Designing a minibinder against a bacterial TetR-family transcriptional regulator

Target, the TetR-family regulator: MPKAETNSEKVDETTPRSARKRQAIVEAATEIFLINGYLGTNMDEIAARSAVSKQTVYKHFSSKEALFVEIVSSLTDRTGDRVHGDAPPADPDNLAAYLEDYAFRQLYIVLNPRIMQLRRLVIGEVPRFPELARVLYERGPLRAIGILASLFETLKAQGLLEFDDAIVAASHFNWLVMSTPLNQAMLLGDDAIPGPDALRKEARDGVKVFLAAYGR

Starting binder: SNEDLLDEYDGFDSGDLEDLAEMFIILMRMYLEMERDPDSSPELLRRARDALFDLLDRIFFGRDEDGRPFGV

In silico complex, binder last:
């Protein structure tokens, strides 16, 4: 077995064992790119961090660029196996609680420290990367207001809300709930992010004002 | 009850959202470094840009186990 001693254990890249080694290399490279930056990282360093031989790393990835492509693919190709569905139907007997739960979940998701870090990073790069900032705005708050407007049209059809313009009503709801805690989190840092009880109070207070203006 | 919404909230898995946001932050920092390097591949930069947009989409269009949106 002279010429197959080492190679026999790395012959098939499609085996579960080979796939785990490949993934370990990708994970190690991601960490090192974060710590040292892309330009400050080389393949020898990735091999050392991932606890596999240099030969094994190069067997899976011919270059730093090829490994970066795999990292990008891994980050973007995560399965869409997530369950997708509509918001739960509104309970006409308890519209306030329904909207408070909606508002609370929105506050909790948006005011997550990692989401705030992401927002600050994109905002800081607006002069250099305005297209990304526009996508963040369009897919974040603008889309959220559009979804709310569609929901509010349904609630109006049920006789639960009254308004002339669904987009305007949704915008009012969104910013009544979000404005204060979002502004604090963005400007004062993660220590200013309210805890769950405070977020529930923000949701209740915002919904109370909203329903005073728009509820039937 | 007063703690009913908290119990449902405690069941929400924000870890996936945090993972997506962390992936975006990592990729964004790498992209910005690569963009400033004149030797960077234009194709690799374009793929990184597309990935940043896809991650934002997943962050804002993704849903939890109950089918509720993750973000705004």
């Amino acid at each position: 077995m002279p010429k197959a001693e080492t190679n026999s254990e790395k012959v098939d890249e499609t085996t579960p064992r080979s796939a785990r080694k490949r993934q370990a290399i990708v994970e190690a490279a991601t960490e090192i790119f974060l710590i040292n930056g892309y330009l400050g990282t080389n393949m020898d360093e990735i091999a050392a961090r991932s606890a596999v031989s240099k030969q094994t790393v190069y067997k899976h990835f011919s270059s730093k660029e090829a490994l970066f492509v795999e990292i990008v693919s891994s980050l973007t190709d995560r399965t869409g196996d997530r369950v997708h569905g509509d918001a739960p139907p509104a309970d006409p007997d308890n519209l306030a609680a329904y909207l408070e739960d909606y508002a609370f979940r929105q506050l909790y998701i948006v005011l997550n420290p990692r989401i705030m870090q992401l927002r600050r990073l994109v905002i800081g790069e607006v002069p250099r990367f305005p297209e990304l900032a526009r996508v963040l705005y369009e897919r974040g708050p603008l889309r959220a207001i559009g979804i709310l407007a569609s929901l509010f049209e349904t609630l109006k059809a049920q006789g639960l809300l009254e308004f002339d313009d669904a987009i305007v009503a949704a915008s009012h709801f969104n910013w009544l709930v979000m404005s204060t805690p979002l502004n604090q989190a963005m400007l004062l840092g993660d220590d200013a992010i309210p805890g769950p009880d405070a977020l529930r109070k923000e949701a209740r207070d915002g919904v109370k004002v909203f329903l005073a203006a728009y509820g039937r | 009850s007063n703690e009913d919404l908290l119990d449902e909230y405690d069941g929400f898995d924000s870890g996936d959202l945090e993972d997506l946001a962390e992936m975006f932050i990592i990729l964004m920092r790498m992209y910005l470094e690569m963009e400033r390097d004149p030797d960077s591949s234009p194709e690799l930069l374009r793929r990184a840009r597309d990935a940043l947009f896809d991650l934002l989409d997943r962050i804002f269009f993704g849903r939890d186990e109950d089918g509720r949106p993750f973000g705004v």

All structures and binding outcomes here are computed predictions, untested by experiment.

Round 1. Binder Gly15, in helix 2, has no consistent contact with the target. What does Gly15→Asp do?

Result: The edit is predicted to be neutral, and the starting design remains the baseline. The variant cannot be placed reliably on the target, so the aspartate's contacts are unknown.

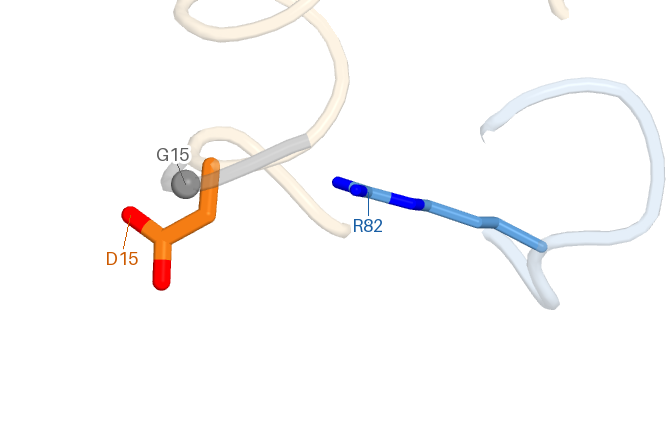
Gly15→Asp near target Arg82, with the old residue in gray, the new one in orange and the target in blue. Throughout, dashed lines are the polar contacts of just the one model drawn; the discussion ignores those that don't recur across predictions.

Round 2. Binder Leu44, in helix 3, lies against target Glu65 and Phe68. How does Leu44→Asp fare?

Result: Predicted affinity is about the same, and the edit is not kept. Asp44 gives up target Phe68 and sits beside the like-charged Glu65. The binder shifts, and new contacts, such as a hydrogen bond from its Asn2 to target Arg200, may offset the losses.

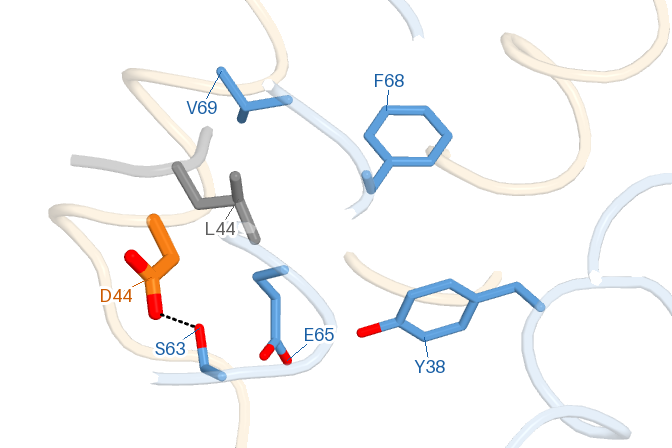
Leu44→Asp among target Tyr38, Glu65, Phe68 and Val69.

Round 3. Binder Glu35, in helix 2, grazes target Arg128. Binder Phe53, in helix 3, touches target Glu131, Leu132 and Val135, and its backbone hydrogen-bonds to Arg139. What follows from Glu35→Arg/Phe53→Glu?

Result: Predicted affinity rises, and both edits enter the baseline. In a shifted pose, Arg35 forms a salt bridge with target Glu125 and rests against Arg128, while Glu53 meets target Phe129, Glu131 and Leu132. The bridge may outweigh the like charges near both new side chains, but neither edit is tested alone.

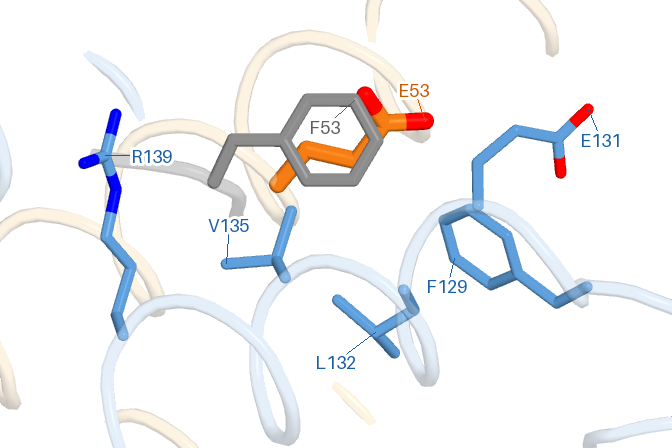
Phe53→Glu with target Phe129, Glu131, Leu132, Val135 and Arg139.

Round 4. Binder Gly15 still has no regular partner on the target. What does Gly15→Asp do on this baseline?

Result: The calculation shows no clear preference, so glycine stays. The aspartate finds no lasting contact either, which probably leaves its charge with little to do.

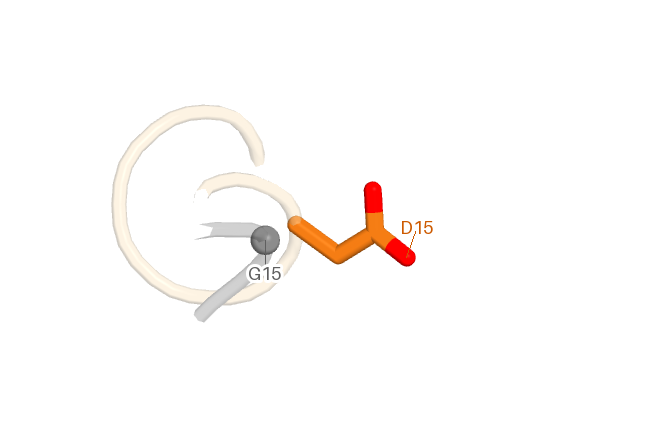
Gly15→Asp, with no target residue close enough to draw.

Round 5. Ser1, at the binder's N terminus, makes no stable target contact. Does Ser1→Ala matter?

Result: The edit is predicted to be neutral and is dropped. Ala1 is also unengaged, and a few contacts are exchanged elsewhere with no apparent net effect.

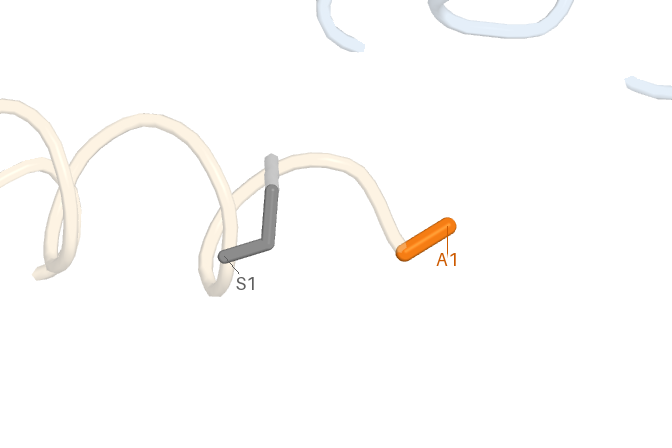
Ser1→Ala, with the old binder overlaid on the new pose and no target residue nearby.

Round 6. In binder helix 2, Glu18 hydrogen-bonds to target Asn112, Ala21 touches target Arg114, and Glu33 hydrogen-bonds to the backbone of target Tyr38 and Leu39. What is the effect of Glu18→Gln/Ala21→Tyr/Glu33→Asp?

Result: This variant is predicted to bind worse, and the baseline stands. No reliable pose emerges, so any explanation is tentative. Tyrosine may be too large for the alanine's space, or the shorter aspartate may fail to reach the target backbone.

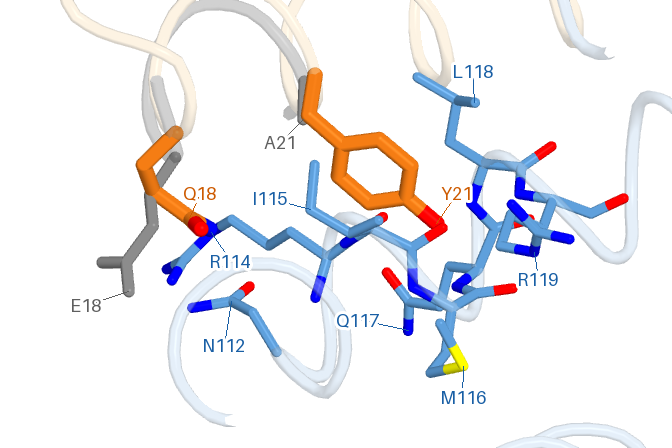
Glu18→Gln/Ala21→Tyr overlaid on the earlier pose, near target Asn112, Arg114, Ile115 and Leu118.

Round 7. Binder Asn2, in helix 1, rests on target Phe104. What happens when Asn2→Gln lengthens it by one carbon?

Result: The edit is favored by the calculation and carried forward. Gln2 has no persistent target contact. Elsewhere, binder Leu55 gains target Thr76, while binder Glu18 loses its hydrogen bond to target Asn112. These changes do not readily explain the gain.

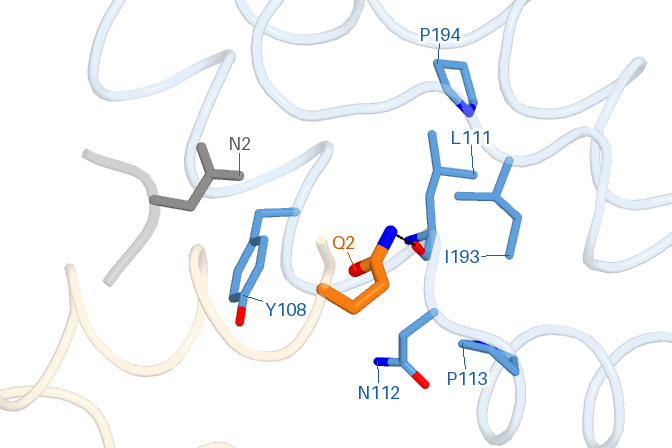
Asn2→Gln, with the old binder overlaid on the new pose, near target Tyr108, Leu111 and Ile193.

Round 8. In the binder's C-terminal loop, Arg63 lies near target Arg143, and Arg68 touches target Tyr102 and Arg105. Between them, Asp66 forms a salt bridge with that same Arg105 and contacts target Ala87 and Pro88. How does Arg63→Lys/Asp66→Asn/Arg68→Ile fare?

Result: The set is expected to enhance affinity and joins the baseline. Lys63 touches target Ile147, Asn66 lies against target Arg105, and Ile68 nestles among target Tyr102, Arg105, Gln106 and Ile109. Replacing a positive charge beside Arg105 with a hydrophobic group plausibly helps, although the three contributions cannot be separated.

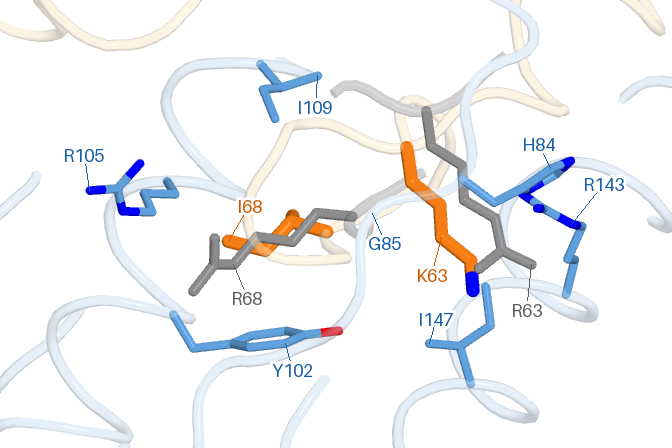
Arg63→Lys/Arg68→Ile with target Tyr102, Arg105, Ile109, Arg143 and Ile147.

Round 9. In binder helix 2, Glu18 now only brushes target Asn112, while Leu27 contacts target Phe68 and Val72. In the binder's loop, Gly67 skims target Gly85 to Ala87, Tyr102 and Ile147. What does Glu18→Phe/Leu27→Met/Gly67→Asn do?

Result: Predicted affinity falls, and the edits are discarded. Phe18 spreads over target Ile109, Asn112, Arg114 and Ile115, and Met27 adds target Ile71. However, Asn67 grazes only target Gly85, and binder Lys63 and Ile68 lose target Ile147 and Ile109, respectively. The loop may need glycine's flexibility, or Phe18 may displace Ile68.

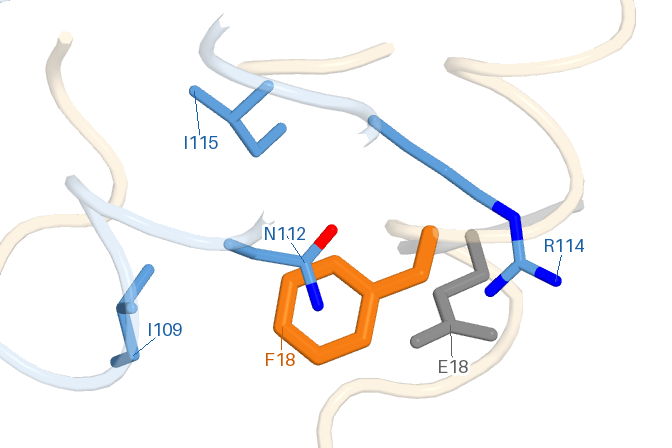
Glu18→Phe with target Ile109, Asn112, Arg114 and Ile115.

Round 10. Binder Arg49, in helix 3, leans on target Phe129. What comes of placing a ring there with Arg49→Tyr?

Result: The edit is strongly disfavored by the calculation, so arginine stays. Tyr49 still touches Phe129, but two salt bridges disappear, from binder Glu22 to target Arg114 and from binder Arg35 to target Glu125. The cost may therefore arise away from the edited site.

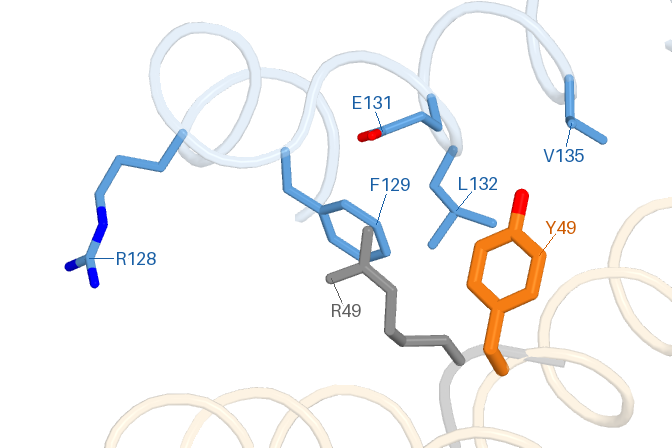
Arg49→Tyr near target Arg128, Phe129, Glu131 and Leu132.

Round 11. Binder Met30, in helix 2, sits against target Phe33 and Phe68, and binder Leu52, in helix 3, against target Phe129. How does Met30→Glu/Leu52→Pro compare with the baseline?

Result: The pair is predicted to bind far worse and is not kept. Glu30 leaves both rings, touching target Gly37 and hydrogen-bonding to the Tyr38 backbone, while Pro52 scarcely reaches target Leu132. A charge is poorly suited to an aromatic patch and proline tends to disrupt a helix, so either edit could be responsible.

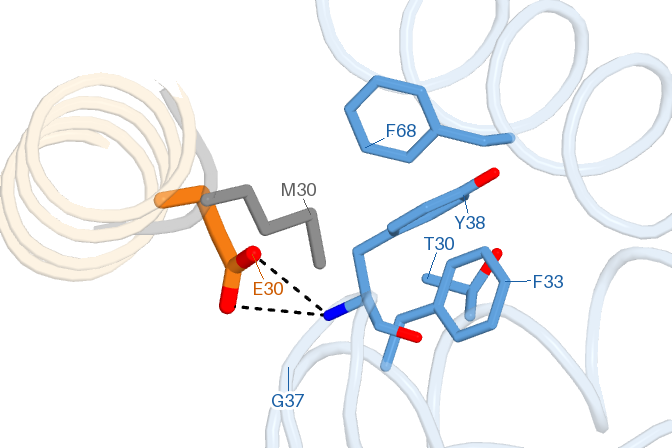
Met30→Glu with target Phe33, Gly37, Tyr38 and Phe68.

Round 12. Phe70, in the binder's C-terminal loop, contacts target Ile109. What is the effect of Phe70→Ile?

Result: The swap is expected to reduce affinity, and phenylalanine is retained. Ile70 keeps the contact, but binder Tyr9 loses target Tyr108 and binder Val72 loses target Gln106. Perhaps the smaller, branched side chain supports the surrounding packing less well.

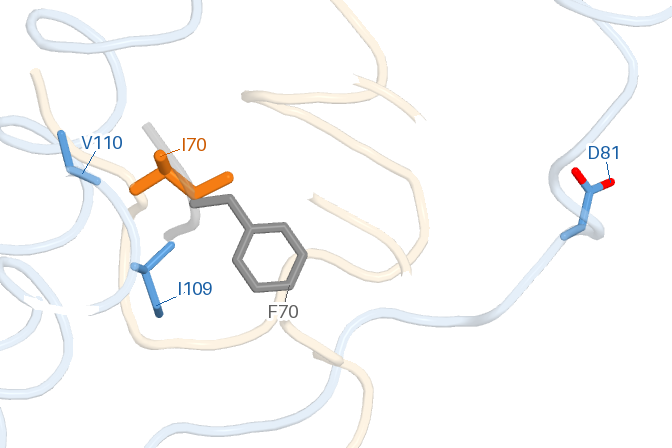
Phe70→Ile near target Asp81, Ile109 and Val110.

Round 13. Binder Leu56, in helix 3, fits among target Leu118, Leu132, Val135 and Leu136. In the binder's loop, Asn66 touches target Arg105, and Gly71 lightly meets target Val110, Gly140 and Ala144. What follows from Leu56→Tyr/Asn66→Asp/Gly71→Arg?

Result: Predicted affinity falls sharply, leaving the baseline unchanged. The binder shifts, Tyr56 contacts only target Leu118 and Gly140, and neither Asp66 nor Arg71 holds a partner. Tyrosine may be too bulky and polar for this hydrophobic pocket, though the loop edits could also contribute.

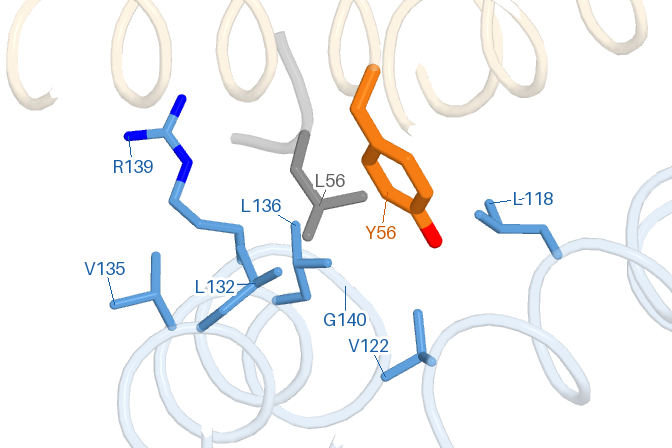
Leu56→Tyr among target Leu118, Leu132, Val135, Leu136 and Gly140.

Round 14. In the present baseline, binder Leu44 lies against target Glu65 alone. What does Leu44→Asp do here?

Result: The edit is predicted to be beneficial and is adopted. Asp44 remains beside the like-charged Glu65, but binder Ser40 now hydrogen-bonds to that glutamate. Binder Met30 regains target Leu34, and binder Glu33 regains its bond to the target Leu39 backbone, so the benefit seems indirect. The same edit is neutral in round 2, possibly because leucine there has a contact with target Phe68 to lose.

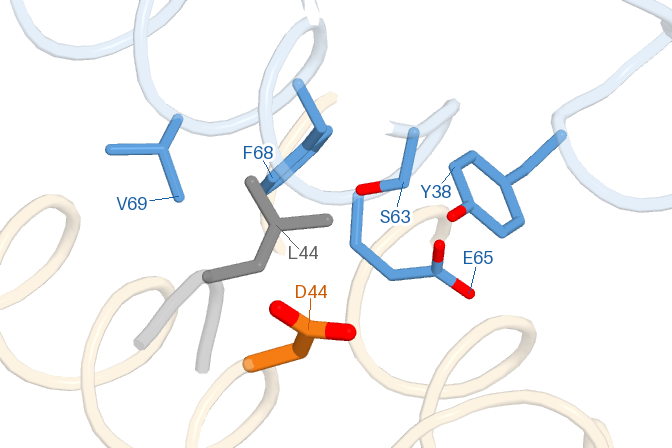
Leu44→Asp with target Tyr38, Ser63, Glu65 and Phe68.

Round 15. Binder Asp39, in the loop between helices 2 and 3, makes only glancing contact with target Glu65. Does removing its charge with Asp39→Leu matter?

Result: Predicted affinity holds about level, and the edit is set aside. Leu39 makes no sustained target contact, so its hydrophobic surface probably goes unused.

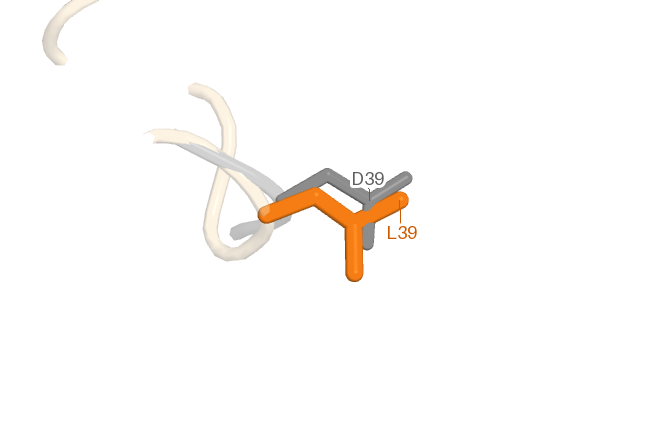
Asp39→Leu, with no target residue within drawing range.

The best design overall comes from round 14 and is predicted to bind far better than the start, with a confidently modelled interface. It carries Asn2→Gln/Glu35→Arg/Leu44→Asp/Phe53→Glu/Arg63→Lys/Asp66→Asn/Arg68→Ile.

Final binder: SQEDLLDEYDGFDSGDLEDLAEMFIILMRMYLEMRRDPDSSPEDLRRARDALEDLLDRIFFGKDENGIPFGV

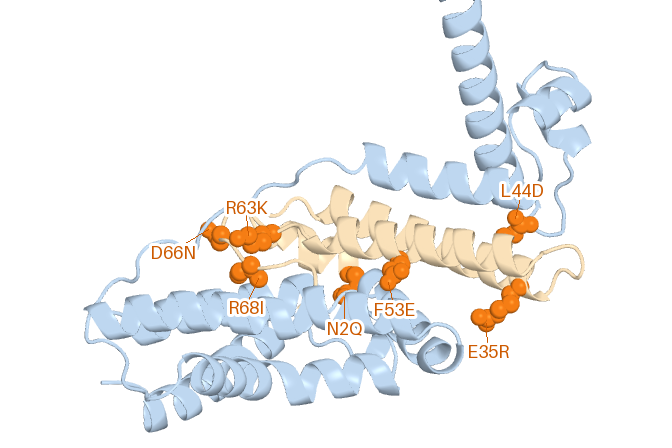
The final complex, with the target in pale blue, the binder in pale orange and the changed side chains as orange spheres.

Against this target, the predictions favor a hydrophobic core on binder helices 2 and 3. Binder Phe24, Ile25, Met28, Leu52, Leu56 and Phe60 cover the target surface formed by Leu118, Leu121, Phe129, Leu132 and Leu136. Binder Leu27, Met30 and Met34 gather around target Phe68. In the binder's C-terminal loop, the preferred design has a hydrophobic Ile68 against target Tyr102 and Ile109, an aromatic residue at 70, and glycines at 67 and 71.

Around that core, the predictions favor matched polar groups: binder Glu18 and Glu22 facing target Arg114, binder Arg35 facing target Glu125, binder Asp57 facing target Arg139, and binder Glu33 reaching the backbone of target Tyr38 and Leu39. Binder Gln2 and Asp44 appear to help indirectly, the latter only in a suitable background.

The calculations argue against tyrosine at binder position 49 and isoleucine at 70. Less directly, because the edits come in groups, they also argue against large rings at 18, 21 or 56, a negative charge at 30, and proline at 52. The edits tried at positions 1, 15 and 39, which have little or no target contact, bring no predicted gain.